# Designing a minibinder against an OmdA domain containing protein

The target is an OmdA domain containing protein from Bacillales.

Target sequence: MVETSDPVGFIDFTDAADWESWLASHHDRREEVWLRIAKKDSGKVSVTISEALDVALSYGWIDSHRKAFNEAYYLQRYSPRRSKSPWSMVNVRKAEKLMETGRMKAPGYAEIHRAQGDGRWEAAYESQKSATIPQDLIAAFEVHEQAKQAFSQLDKTSQYAILLPLLKATSAKSRTVQLQKAITRLETIR

Starting binder: MKFTKKEKKDLEVFKKQLKEAKKEGASSEELEDIHDDAMKHVFGDLDDDLFEKAEDILYDVIN

Backbone model:
């Protein structure tokens, strides 16, 4: 929502069924929506953050920014997945579960099929907890000793921040660019 | 509630990454993707109040 005239608009849903009913009617004609979601232990009721994401994924939508609201609630943004948006492995696993349980809807399938067709599904990137150093970066370290040493001295989070753009690259050209940027960053961190 | 020493350090990592991307001419979409990745994949386990603070800290770098 543009902040120049009004505060962020939001919608309250007490359960996932009401959120799904809204999204079924609006998924192809809205650019975003903010849900007001009850914080854990607030004593308030709303659709849960987990339920809201499941519904969003079923319709080809995804979560993004979260904003403070008050002590009992926060606002969570949902929007259609952008056409070139990378898929995380976490969301691939969630989408696979939704397909297995019959919950995935036509718009969700359409987004998955686009991601399968352009390589984003196969290139799904892992979270910090599961990510490993890709083979092309390992090979690059054999000829960039300074970068190798810098990387080895970083903590896990800093390593993941270096890896993430590389892990998200879906074309050979983009991968090459991201690999060189990773090496350059490492050689300037020291 | 307060950030731990590790959480503060992690926030500085992503603040720096966002600043560097911004200097390199990253689009609004690219900056938002970095921000969203950090929140989802690094800070996802934070208590709700700390999550909101981290969200604001990183988002302020974009703007």
């Amino acid at each position: 929502m543009v902040e120049t005239s009004d505060p962020v608009g939001f919608i309250d849903f007490t359960d996932a069924a009401d959120w799904e009913s809204w999204l079924a009617s609006h998924h192809d004609r809205r650019e975003e929506v903010w849900l007001r979601i009850a914080k854990k232990d607030s004593g308030k009721v709303s659709v849960t953050i987990s339920e809201a994401l499941d519904v969003a994924l079923s319709y080809g939508w995804i979560d993004s920014h979260r904003k403070a609201f008050n002590e009992a609630y926060y606002l969570q943004r949902y929007s259609p997945r952008r056409s070139k948006s990378p898929w995380s492995m976490v969301n691939v696993r969630k989408a696979e579960k939704l397909m297995e349980t019959g919950r995935m809807k036509a718009p969700g399938y359409a987004e998955i099929h686009r991601a399968q067709g352009d390589g984003r599904w196969e290139a799904a990137y892992e979270s910090q907890k599961s990510a490993t150093i890709p083979q092309d970066l390992i090979a690059a370290f054999e000829v960039h000793e300074q970068a190798k040493q810098a990387f080895s001295q970083l903590d896990k989070t800093s390593q993941y921040a270096i890896l993430l753009p590389l892990l998200k690259a879906t074309s050979a050209k983009s991968r090459t660019v991201q690999l060189q940027k990773a090496i350059t960053r490492l050689e300037t961190i020291r | 509630m307060k950030f731990t020493k590790k959480e503060k350090k992690d926030l500085e990592v992503f603040k720096k990454q966002l600043k560097e991307a911004k200097k390199e001419g990253a689009s609004s979409e690219e900056l938002e993707d970095i921000h969203d990745d950090a929140m989802k994949h690094v800070f996802g386990d934070l208590d709700d109040d700390l999550f909101e603070k981290a969200e604001d800290i990183l988002y302020d770098v974009i703007n």

All structures and binding effects described here are computed, not measured.

## Helices 1 and 2 against target R82, A161 and K168

The starting binder is the first template, the design on which a variant is built and against which it is judged. E29->K reverses a charge on binder helix 2, where E29 lies against target R82 and forms a salt bridge with it. Predicted binding goes down, and the template keeps E29. The variant has no reliable modelled pose, but repulsion between lysine and arginine is a likely cause.

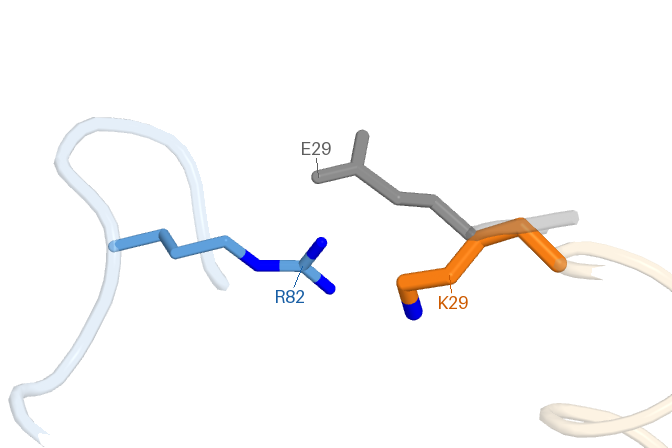
E29->K beside target R82, with the old side chain in gray, the new one in orange and the target's residues in blue. In every panel, a dashed line is a polar contact in that particular model; the text counts only contacts that most of the models share.

The next variant pairs F14->I with E29->A. Binder F14, on helix 1, rests on target T157 and A161, while E29 pairs with target R82. The combination is predicted to be strongly affinity-reducing and is dropped. There is no trustworthy pose to inspect. Isoleucine may cover the target less well than an aromatic ring, but the substitutions cannot be judged separately.

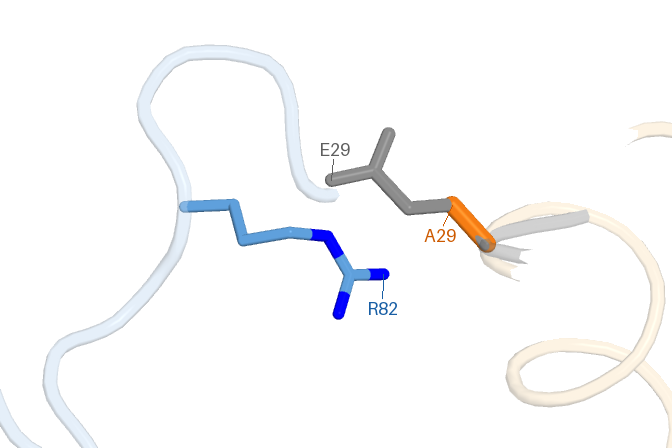
E29->A near target R82, with the variant laid onto the template's pose.

D37->F replaces a helix 2 aspartate that hydrogen-bonds to target Y125, touches L164 and forms a salt bridge with K168. The thing to know about this substitution is that it weakens the predicted interaction, so D37 stays. The new pose is uncertain. One possibility is that a bulky ring fits poorly where a short, polar side chain sat.

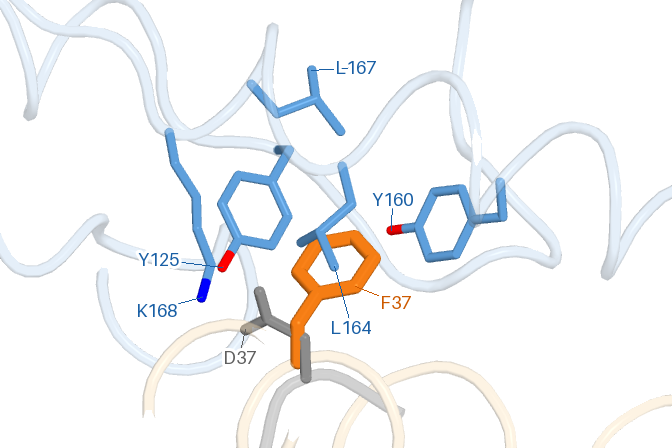
D37->F among target Y125, Y160, L164, L167 and K168.

## Helix 3 against target K39 and R66

F51->A and E52->K change neighbors on binder helix 3. F51 leans on target R66, and E52 touches target A68 while pairing with the charge of K39. This variant is expected to bind much more weakly than the template and is set aside. It cannot be placed with confidence. Lost ring packing, a positive charge facing target K39, or both could be responsible.

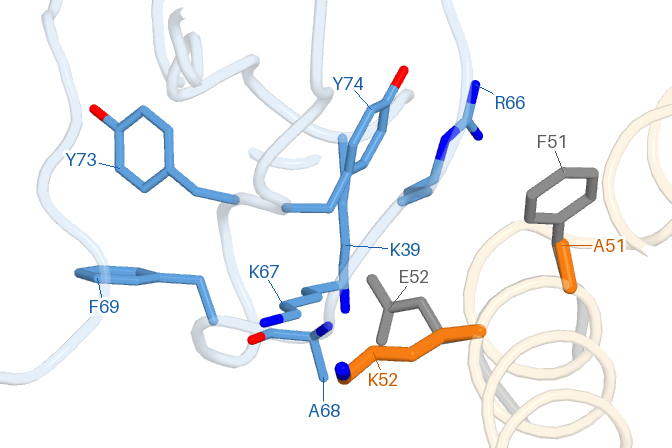
F51->A and E52->K near target K39, R66, A68 and Y74, with the variant laid onto the template's pose.

## Helix 2 beside target R82

E29->I puts a branched hydrocarbon in place of the glutamate paired with target R82. Predicted binding stays put, as does the template. Isoleucine only grazes the arginine, which suggests that this salt bridge is dispensable. Binder D33 also pairs with R82 in the template and may be enough.

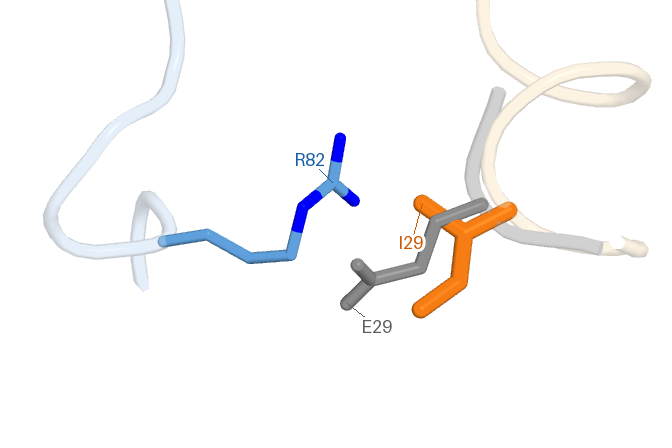
E29->I next to target R82.

E29->Y exchanges the same salt-bridging glutamate for an aromatic residue. It is computed to be roughly affinity-neutral and is not adopted. The tyrosine lies against target R82, while binder H41 loses its packing with target Y125. Position 29 thus seems to accept quite different uncharged side chains, supporting the idea that lysine's problem is its charge.

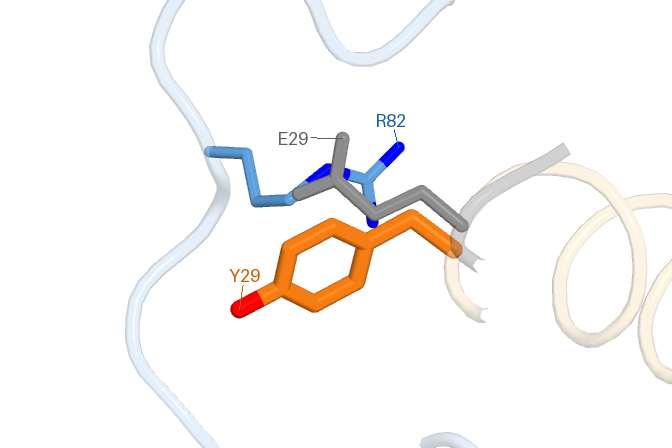
E29->Y next to target R82.

## Helix 1 against the target helix from T157 to L164

F14->W enlarges the binder ring that sits on target T157 and A161. This substitution greatly strengthens the predicted interaction, and the variant becomes the template. Tryptophan keeps those contacts and also reaches target Y160 and L164, so fuller coverage of a largely nonpolar patch probably explains the gain.

Other binder residues adjust. Q17 gains a hydrogen bond to target R185, and V13 moves from target S158 to T157. K6 loses its hydrogen bond to target T157, and H41 leaves target Y125.

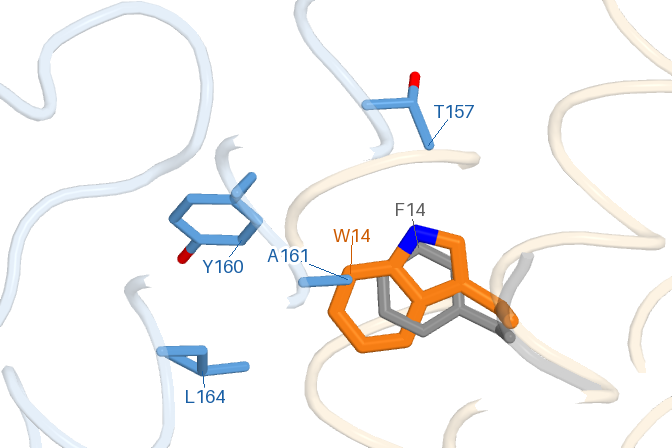
F14->W with target T157, Y160, A161 and L164.

## Helix 3 along the target strand at H65

E55->D shortens a binder side chain that hydrogen-bonds to target H65 and the backbone of R66, and also rests against R66. The variant is expected to bind more strongly than the template and replaces it. Aspartate preserves those contacts and adds packing against H65. Elsewhere, binder E29 gains a backbone hydrogen bond to target R82, and the backbones of binder H41 and target Q128 bond to each other. The shorter acid may let the surfaces settle closer together.

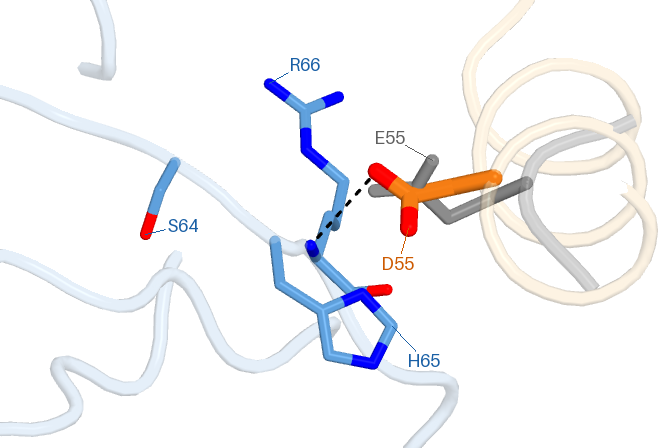
E55->D beside target S64, H65 and R66.

## Helices 2 and 3 at target Y125 and R66

D37->A comes together with F51->Y. Binder D37 contacts target Y125, L164 and K168, and binder F51 lies on target R66. Predicted binding hardly moves, so neither substitution is kept.

Y51 still rests on R66, while A37 retains only packing against Y125. Binder E32 gains a salt bridge to target R77, binder D33 meets target P86, and binder H41 trades its backbone bond with target Q128 for contact with V90. These gains may offset the losses. The result also hints that bulk contributes to the D37->F penalty, although Y51 could be masking a cost here.

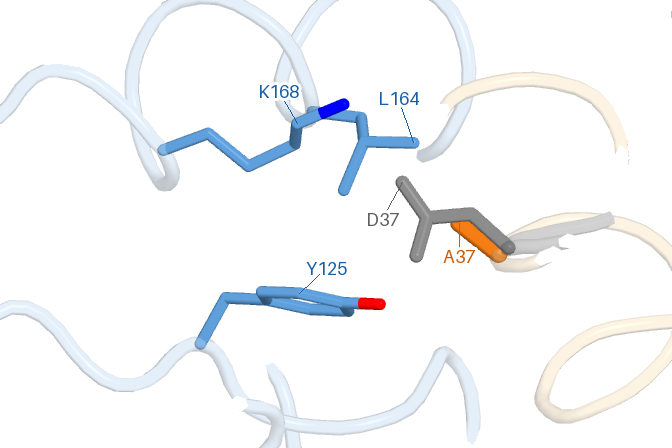
D37->A with target Y125, L164 and K168.

## Helix 1, the loop and their surroundings

Q17->E and G44->D each add a negative charge. Binder Q17 touches target A161 and hydrogen-bonds to its backbone and to R185. G44, in the loop after binder helix 2, has no lasting contact. The pair is predicted to be affinity-enhancing, and both enter the template.

E17 gives up A161 but forms a salt bridge with target R185, and D44 forms one with target K129. Binder E29 now has a salt bridge to target R82 in place of its backbone bond, and binder H41 hydrogen-bonds to target S127. Matching the target's positive charges probably helps, though neither substitution can be credited alone.

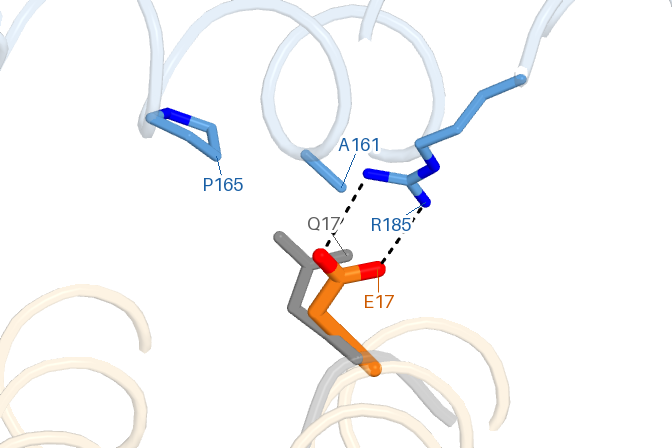
Q17->E near target A161, P165 and R185.

W14->V and E29->W remove a tryptophan at one binder site and add one at another. W14 hydrogen-bonds to target T157 and covers Y160, A161 and L164, while E29 pairs with target R82. The thing to know here is that the modelled interaction weakens sharply, so the template stands.

The binder shifts, V14 finds no stable contact, and W29 lies against R82. Among other losses, binder E17 parts from target R185. Since position 29 tolerates tyrosine, losing the large ring at 14 is the likelier cause, though it is not tested alone.

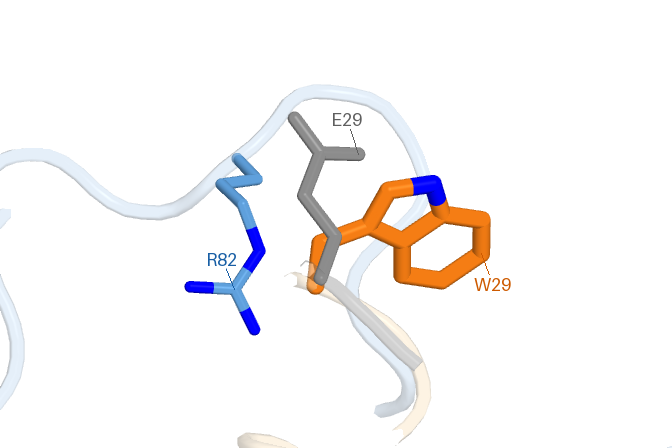
E29->W beside target R82.

D10->N neutralizes a helix 1 residue that touches target T157 and sits near the like charge of target D155. The variant is expected to bind on par with the template and is not carried forward. Asparagine keeps the T157 contact and removes the charge mismatch, so that repulsion probably costs little.

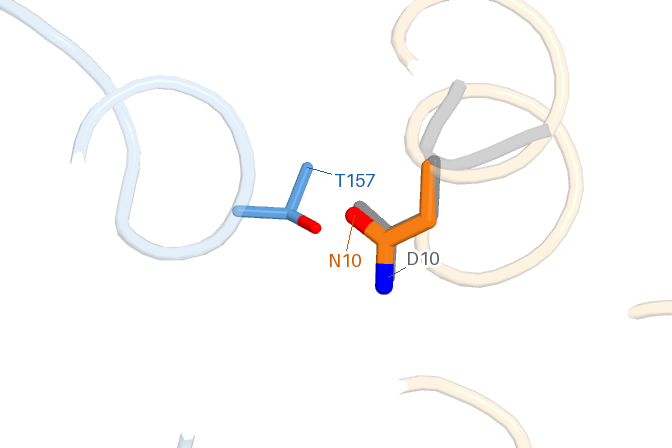
D10->N beside target T157.

## The loop region and helix 3

D44->Q and D55->L remove binder acids. D44 pairs with target K129, while D55 nestles against target H65 and R66, hydrogen-bonding to the former and to the backbone of the latter. Predicted binding falls steeply, and both aspartates stay.

In a shifted pose, Q44 merely brushes target S127, and L55 contacts target R66, A68 and Y74 without hydrogen bonds. Binder E32 and D33 now bond to target H65, but binder W14 loses target L164 and binder E29 loses its packing with R82. The original polar contacts may hold the binder in register, although their separate shares are unknown.

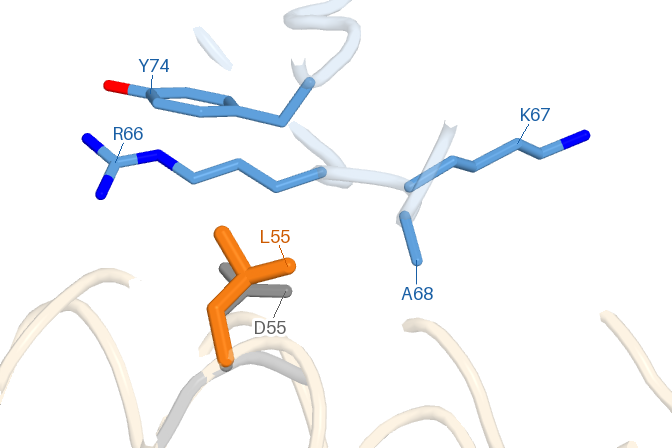
D55->L near target R66, K67, A68 and Y74, with the template laid onto the new pose.

V42->L lengthens a side chain near the end of binder helix 2 that fits against target Q128 and Y160. It is computed to be strongly affinity-reducing, so valine remains. Leucine loses Y160 and only skims target Q128 and T157. Some contacts appear elsewhere, but binder W14 and K40 lose their hydrogen bonds to target T157 and the D63 backbone, respectively. The site seems to suit valine's compact shape, showing how a chemically conservative change can disturb a close fit.

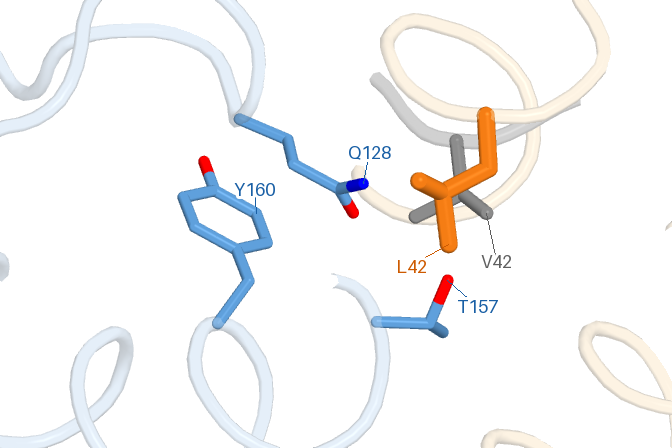
V42->L with target Q128, T157 and Y160.

D45->Y replaces a binder loop aspartate that forms a salt bridge with target K129. This leaves the predicted interaction essentially alone, and the template is unchanged. Tyrosine makes no persistent contact, while binder D33 picks up target P86. Neighboring D44 still pairs with K129, which may make D45 expendable.

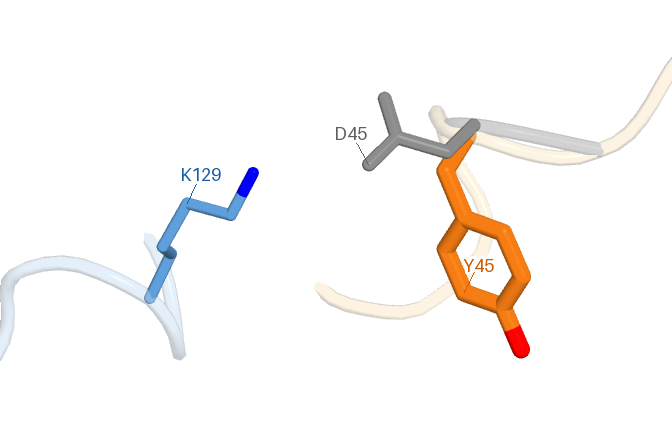
D45->Y near target K129.

## The whole interface

The best design carries F14->W, Q17->E, G44->D and E55->D. Its interface is modelled with confidence, and it is predicted to bind far better than the starting binder.

Final binder: MKFTKKEKKDLEVWKKELKEAKKEGASSEELEDIHDDAMKHVFDDLDDDLFEKADDILYDVIN

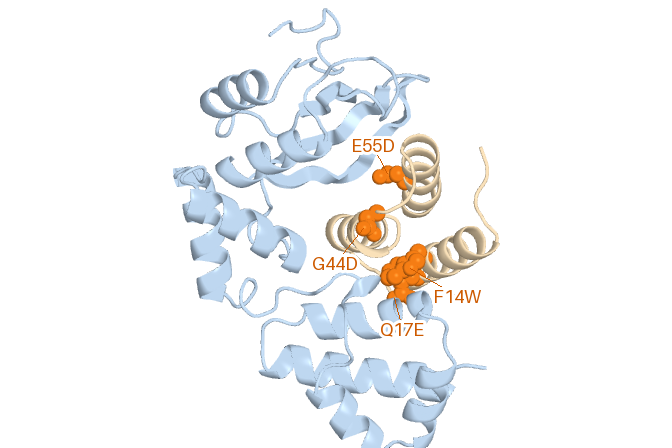
The final complex, with the target in pale blue, the binder in pale orange and the side chains that differ from the start as orange spheres.

The predictions favor a large aromatic residue, tryptophan, at binder position 14 and a compact valine at 42, both against the patch around target Y160. At 55 they favor a short aspartate that bonds to target H65 and the R66 backbone. Acids at 17 and 44, facing target R185 and K129, are favored as a pair. An aromatic residue at 51 and an acid at 52 also look worth keeping, although that evidence comes from combined substitutions.

Binder positions 10, 29 and 45 appear more forgiving, each accepting an uncharged replacement. The predictions argue against lysine at 29, phenylalanine at 37 and leucine at 42. Less directly, they also argue against shrinking residue 14 or stripping the acids from 44 and 55 together.